# Minibinder design against a DUF4240 domain-containing protein

Target sequence (DUF4240 domain-containing protein, possibly a single domain of it): MTWADFWALTATLNGRATEANCHRLAKRLSRRPLPDITAFAEHHAEALYRLDQEQFGSLPVIGMTTETGGPFPQSGDSFLYARCAVVAAGRQTWENALADPAEFAPYTSLDYDGERLLYIPDEAYELATGKEWHRGTRYCYESFSNKEGWPHLRT

Starting binder, 69 residues: RRLRRELVDEGKAFVRELQAEGRDATLEDVEAFLRKNGLPPDPKFDVRSQAEIFNQAARGDLDALKALF

Structure prediction before any mutation:
């Protein structure tokens, strides 16, 4: 599966990771050969991993301020879901965000609920096989996994 | 991984407790919430920021709970 194939499938989401859109993509994937499902899962994880950087994760949550009126930080999970919203928005949005944090910033809004995107490969695999997903991917999409993207993180 | 919706529901239950008692969340309350729900420490999002979200939610902005998860 090429990146172009991944983005063509992801276009099923119509720019938003709604429950209905994510389910529709999972059903479409579940009808493909198993190697296509696993290759989709690899691109999916890599796309999220490449966005796992301090320059994006340090942006504030849109629409929230601290008690003193300052910028409100993204949690690790909020950041993951913001990254999911960028991927759901499609190839052009994902490429633009990678090149410029200002293109990522709108997706820190709580109005973008990208969480459902995380489970698309798992649902597709379960629909195709009747079995729970237990496979790992080459890239871990959890926040802070991309160590090169977090040069100041002490872990 | 737990669904955000499930964690938000647990957070709403805690917010109702704060409102009923007329108090703000303490850092200890937040740490207890994290342990109860199996949430690991976030190296970039400290318990003070998390307590502030609970307190914002208790003042009527329940959607703020989504920023925790």
């Amino acid at each position: 599966m090429t990146w172009a194939d991944f983005w063509a499938l992801t276009a099923t989401l119509n720019g938003r990771a709604t429950e209905a859109n994510c389910h529709r993509l999972a059903k479409r994937l579940s009808r493909r050969p198993l190697p296509d499902i696993t290759a989709f899962a690899e691109h999916h994880a890599e796309a999220l991993y490449r966005l796992d950087q301090e320059q994006f994760g340090s942006l504030p949550v849109i629409g929230m301020t601290t008690e003193t009126g300052g910028p409100f930080p993204q949690s690790g999970d909020s950041f993951l879901y913001a990254r999911c919203a960028v991927v759901a928005a499609g190839r052009q949005t994902w490429e633009n965000a990678l090149a410029d944090p200002a293109e990522f910033a709108p997706y820190t809004s709580l109005d973008y609920d990208g969480e459902r995107l995380l489970y698309i490969p798992d649902e597709a695999y379960e629909l195709a096989t009747g079995k729970e997903w237990h496979r790992g991917t080459r890239y871990c999409y959890e926040s802070f996994s991309n160590k090169e993207g977090w040069p100041h993180l002490r872990t | 991984r737990r669904l955000r919706r499930e964690l938000v529901d647990e957070g709403k239950a805690f917010v109702r407790e704060l409102q009923a008692e007329g108090r703000d969340a303490t850092l200890e309350d937040v740490e207890a919430f994290l342990r109860k729900n199996g949430l690991p420490p976030d190296p970039k999002f400290d318990v003070r920021s998390q307590a502030e979200i609970f307190n914002q939610a208790a003042r009527g902005d329940l959607d703020a709970l989504k920023a925790l998860f």

The site on the target combined acidic residues (Glu67, Asp77, Asp113, Glu115, Glu142), aromatic rings (Phe72, Tyr81, Phe144, Trp150) and exposed backbone. The starting binder met it with its N-terminus, the loop at residues 42–45, helix 3 and its C-terminal end. All structures and binding effects described here were computed, and none was measured. Each step made its swaps in the best design so far and was compared with that design.

1. Swapping binder Arg4 and Lys44 both to Glu sent computed binding sharply down. Arg4 had rested on target Tyr81 and Glu115 and formed a salt bridge with Asp113, while Lys44 had lain against target Phe144, Trp150 and Leu153. The variant could not be placed reliably on the target. Added negative charge probably clashed with the acidic site, though neither swap was tested alone.

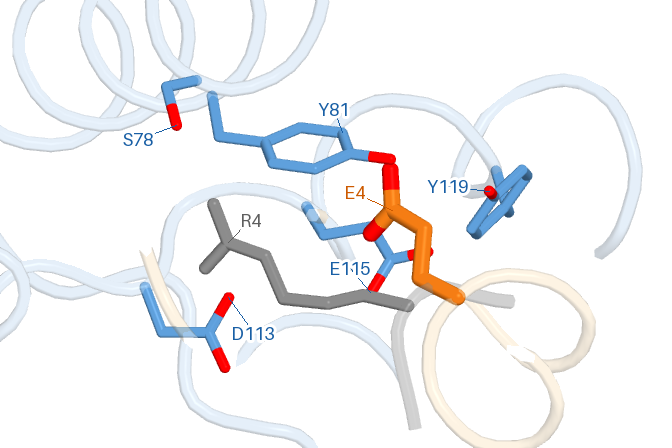
Arg4 to Glu, overlaid on the earlier pose near target Tyr81, Asp113 and Glu115, with the old side chain gray, the new one orange and target residues blue. Only one of the repeated predictions is pictured each time, with dashes for its possible hydrogen bonds; a bond that most other predictions lack is treated as absent in the text.

2. Ser49 to Asn, in helix 3, made the modelled interaction much stronger. Serine had only grazed target Phe72 and Pro73, whereas asparagine settled against Pro73. The longer side chain may have closed a small gap. Asn49 was carried forward.

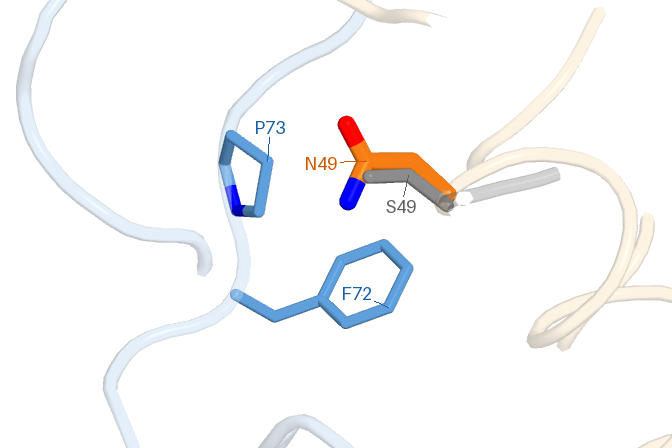
Ser49 to Asn beside target Phe72 and Pro73.

3. With Lys66 to Arg, in helix 4, the binder was predicted to bind more tightly. Lysine had hardly reached target Leu110 and Asp113. Arginine hydrogen-bonded to the Leu110 backbone and lay against Asp113 in a salt bridge, probably because its broad guanidinium group can serve several acceptors at once. Arg66 was kept.

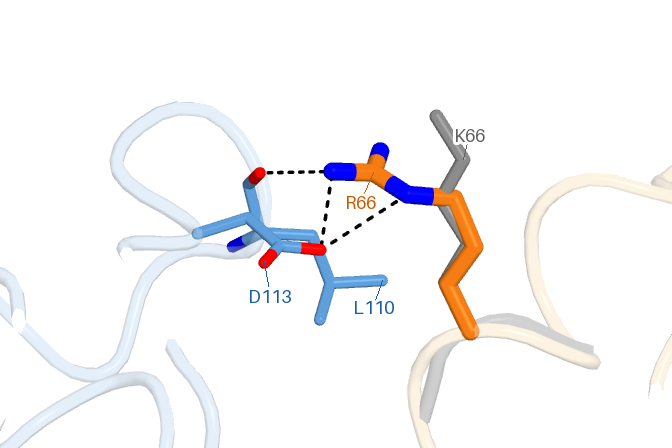
Lys66 to Arg beside target Leu110 and Asp113.

4. Glu52 to Gln, in helix 3, together with Leu68 to Met, in helix 4, was computed to be favorable. Glu52 had sat against target Thr66 and the like-charged Glu67. Glutamine stayed there without the charge, hydrogen-bonded to the backbone of target Thr65 and Glu67, and reached Phe72, while binder Gln56 lost its own bond to Thr65. Met68, like leucine, only brushed target Ser75 and Asp77. This step could not apportion the gain, and both swaps were carried forward.

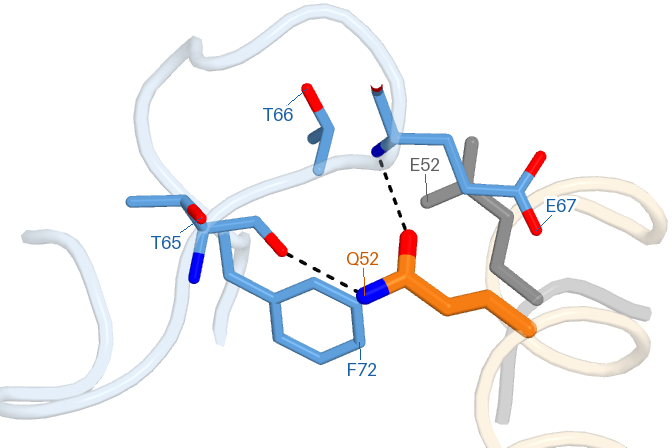
Glu52 to Gln among target Thr65, Thr66, Glu67 and Phe72.

5. Gln52 to His was expected to hurt binding. Histidine kept the same packing and the bond to the target Thr65 backbone, but lost the one to Glu67. A rigid ring may bridge these backbone groups less well than a flexible amide. Gln52 stayed.

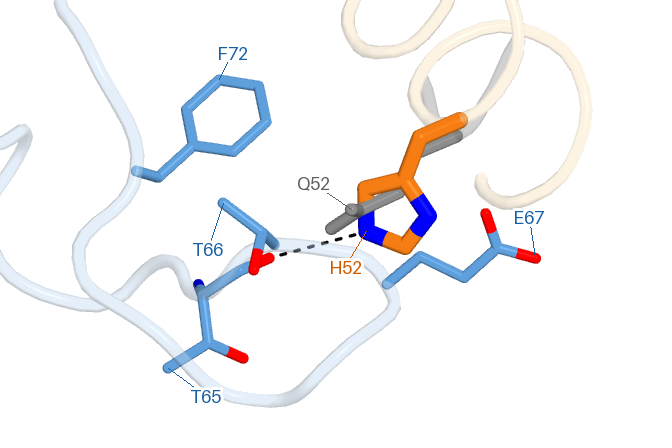
Gln52 to His among target Thr65, Thr66, Glu67 and Phe72.

6. Computed binding went down with Met68 to Ile. Methionine had made only glancing contact with target Ser75 and Asp77, and Ile68 gained a hydrogen bond from its backbone to Ser75, so the contacts did not explain the loss. The swap was dropped.

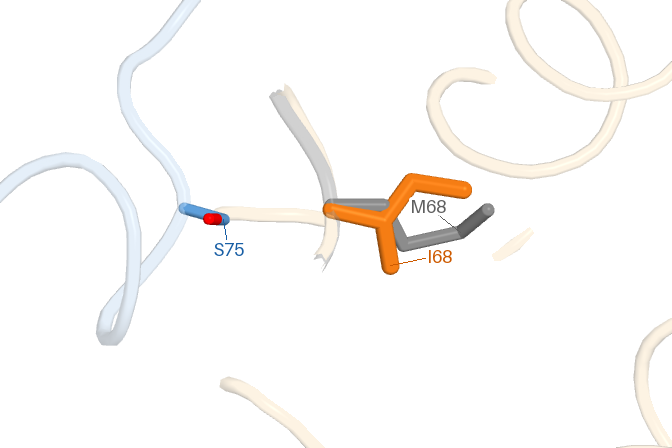
Met68 to Ile beside target Ser75.

7. Returning Met68 to Leu also weakened the modelled interaction. Both side chains merely skimmed target Ser75 and Asp77. The reversal suggested that methionine had contributed to the gain in step 4. Being unbranched, it may fit more easily than leucine or isoleucine, though the contacts showed no reason. Met68 remained.

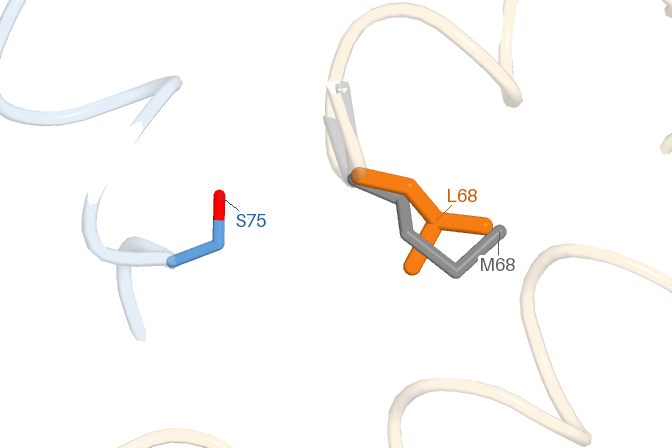
Met68 to Leu beside target Ser75.

8. Asn55 to His, in helix 3, was computed to be highly unfavorable. Neither residue had a lasting contact with the target. Elsewhere, binder Arg4 lost its packing and salt bridge with target Glu115, and binder Gln52 left target Phe72, although some new contacts formed. The effect was presumably indirect, and Asn55 was retained.

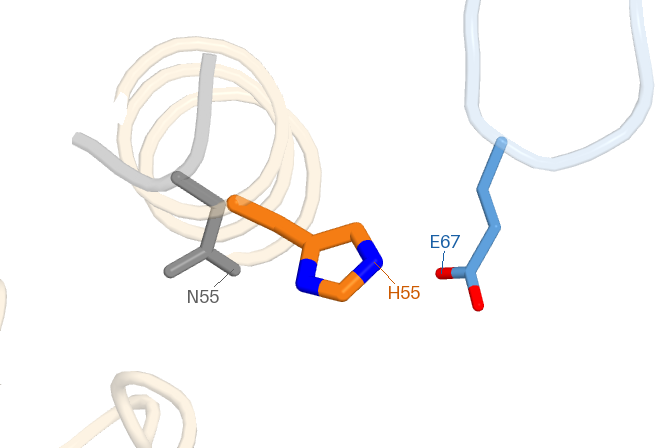
Asn55 to His, with target Glu67 nearby.

9. Gln52 to Glu combined with Phe69 to Gly was predicted to bind far more weakly, and no dependable pose emerged. Gln52 had bonded to the backbone of target Thr65 and Glu67, and the backbone of binder Phe69 to target Tyr81. Glutamate restored a like charge near target Glu67, and glycine may have loosened the binder's C-terminus. Earlier designs had docked with Glu52, so that charge alone seemed an incomplete explanation. Neither swap was kept.

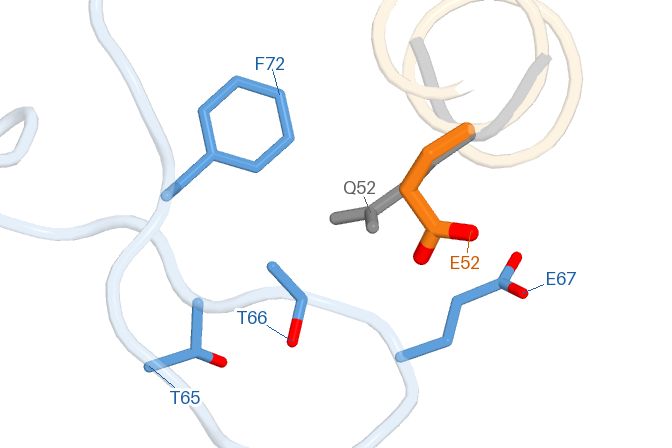
Gln52 to Glu, overlaid on the earlier pose near target Thr65, Thr66, Glu67 and Phe72.

10. Ala67 to Gln, in helix 4, left computed binding about the same. Alanine had touched target Met64 and hydrogen-bonded through its backbone to target Ser75. Glutamine kept both and also reached target Val61 and Leu110. Placing a polar amide among nonpolar groups may have offset the extra packing. The best design so far kept Ala67.

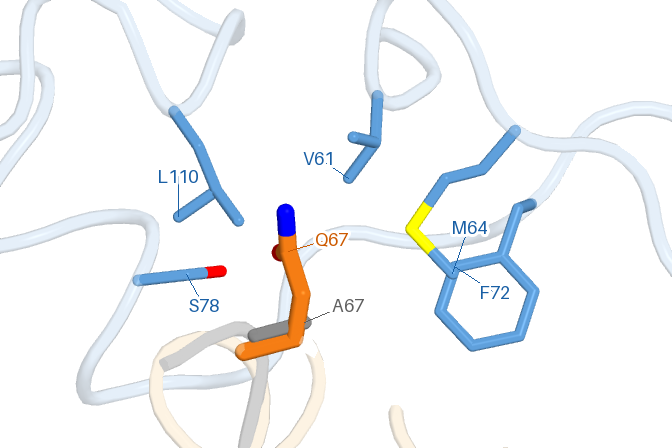
Ala67 to Gln among target Val61, Met64, Phe72, Ser78 and Leu110.

11. The modelled interaction became much weaker with Arg1 to Tyr. The N-terminal arginine had formed salt bridges with target Asp77 and Glu142, whereas tyrosine lay against target Tyr119 and Asp122. Binder Arg4 took over Asp77 and Glu142 but gave up target Asp113 and Glu115. One arginine apparently could not cover both acidic patches, and Arg1 stayed.

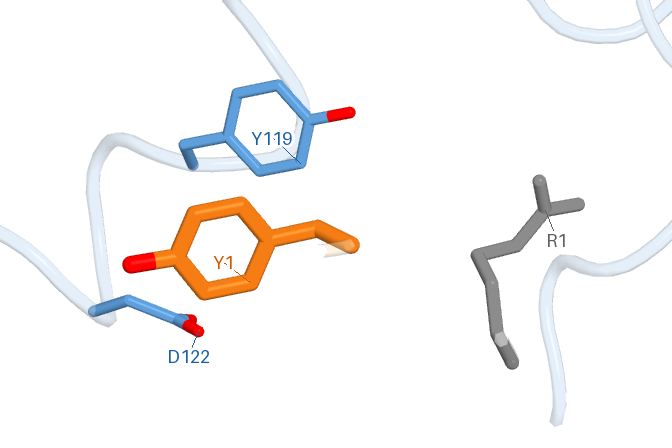
Arg1 to Tyr near target Tyr119 and Asp122, with the old binder overlaid on the new pose.

12. Gln52 to Thr lowered computed binding. Threonine still touched target Glu67 and Phe72 and hydrogen-bonded to Glu67, but it lost Thr66 and glutamine's bonds to the target backbone. It was probably too short to span the loop, and it was set aside.

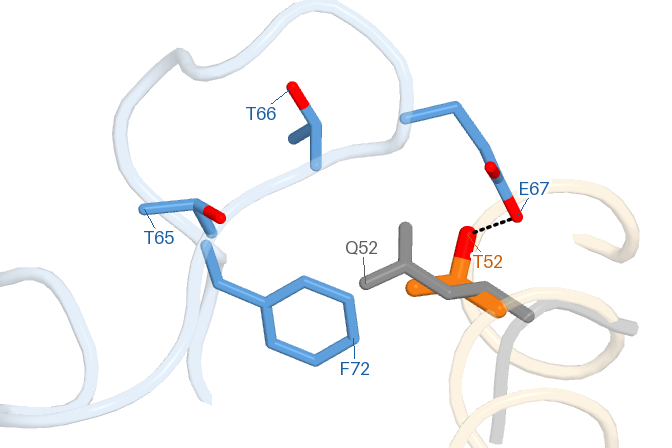
Gln52 to Thr among target Thr65, Thr66, Glu67 and Phe72.

13. Arg4 to Ala with Lys44 to Arg was expected to hurt badly. Alanine gave up the salt bridges to target Asp113 and Glu115 and scarcely touched Tyr81. Arg44 stayed on target Phe144 and Trp150, adding a salt bridge to Glu54 and a hydrogen bond to Ser58. The loss of Arg4 was the likelier cause, but the swaps were not separated and both were discarded.

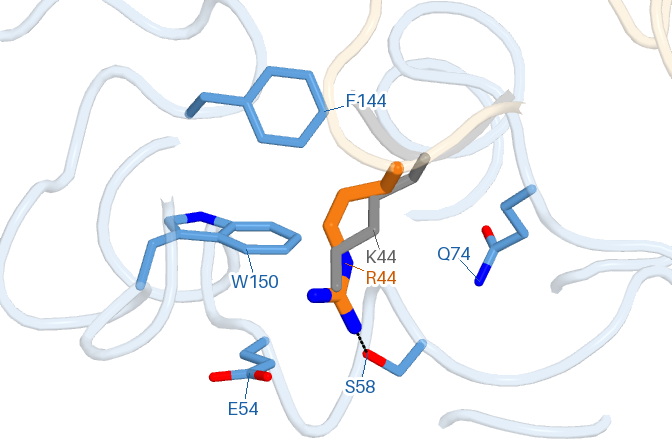
Lys44 to Arg among target Glu54, Ser58, Gln74, Phe144 and Trp150.

14. Computed binding fell steeply with Asn55 to Gln. Asparagine had had no stable target partner, and glutamine only grazed target Glu67. Binder Arg59 gained a salt bridge to that residue, but binder Arg4 again lost its salt bridge to target Glu115, and binder Asn49 left target Pro73. As with histidine, a larger side chain may have shifted the binder, though local contacts did not show how. Asn55 stayed.

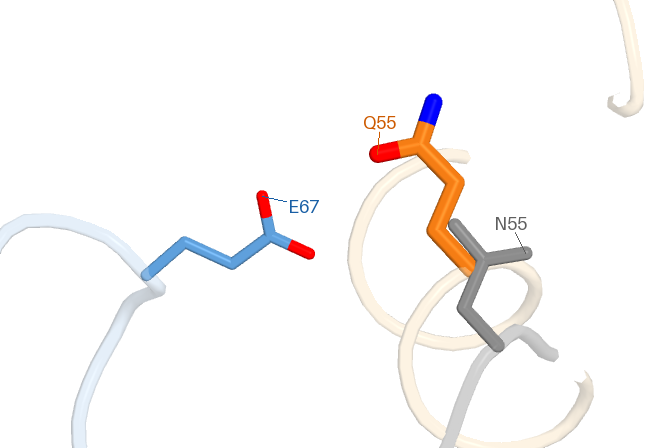
Asn55 to Gln beside target Glu67.

15. Lys44 to Phe made no appreciable difference to predicted binding. Phenylalanine lay against target Phe144 and Trp150, as lysine had, and also reached Leu153. This suggested that the patch needed nonpolar surface, from either an aliphatic stem or a ring, more than positive charge. Lys44 was retained.

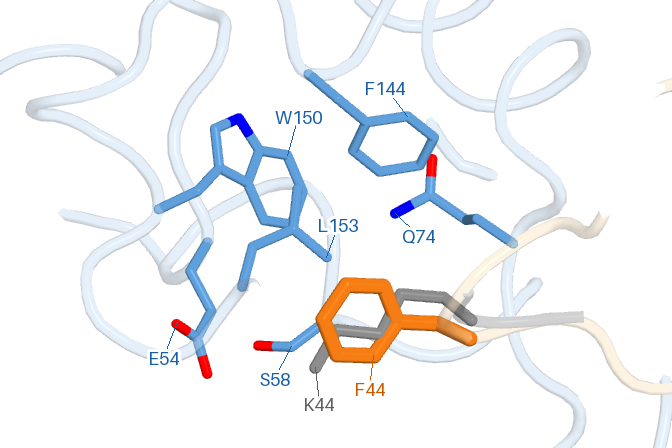
Lys44 to Phe among target Glu54, Ser58, Gln74, Phe144, Trp150 and Leu153.

16. Leu27 to Glu, in helix 2, was computed to be roughly neutral. Neither side chain engaged the target, which probably explained why a negative charge was tolerated here. Leu27 was left in place.

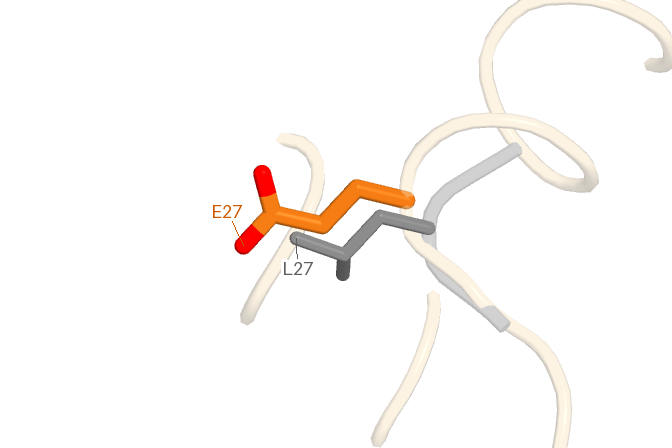
Leu27 to Glu, with no target residue close enough to draw.

The best design overall came from step 4 and carried Ser49 to Asn, Glu52 to Gln, Lys66 to Arg and Leu68 to Met. It was predicted to bind much more tightly than the starting binder, with a confidently modelled interface.

Final binder: RRLRRELVDEGKAFVRELQAEGRDATLEDVEAFLRKNGLPPDPKFDVRNQAQIFNQAARGDLDALRAMF

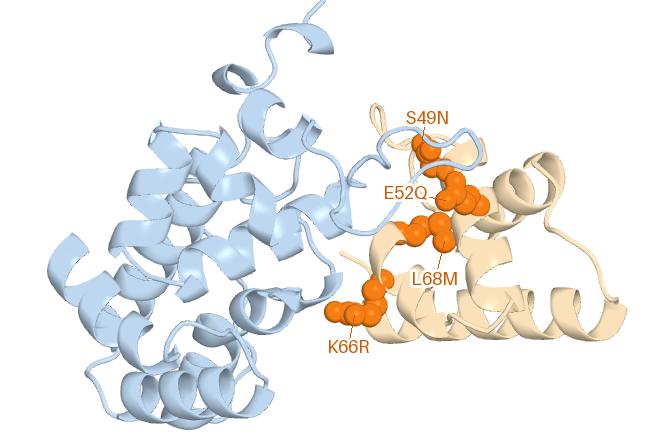
The final complex, with the target pale blue, the binder pale orange and the side chains that differ from the start as orange spheres.

The predictions favored a binder that met this target's acidic patches with arginines: Arg1 for target Asp77 and Glu142, Arg4 for Asp113 and Glu115, and Arg66 for Asp113 and the Leu110 backbone. They also favored neutral amides on helix 3, with Asn49 against target Pro73 and Gln52 bridging the backbone of target Thr65 and Glu67. Binder Pro43, Lys44, Phe45 and Ile53 supplied nonpolar surface around target Phe72, Phe144 and Trp150, and position 44 accepted phenylalanine equally well. Binder Asp42 bonded to the target backbone, and the backbone of binder Ala67 and Phe69 anchored the C-terminal end.

Methionine at 68 and asparagine at 55 were preferred despite little or no direct contact. The predictions argued against removing the N-terminal arginines, enlarging residue 55, branching residue 68, or putting a short or rigid side chain at 52. Acidic residues facing the site were also disfavored, although that evidence came only from paired swaps.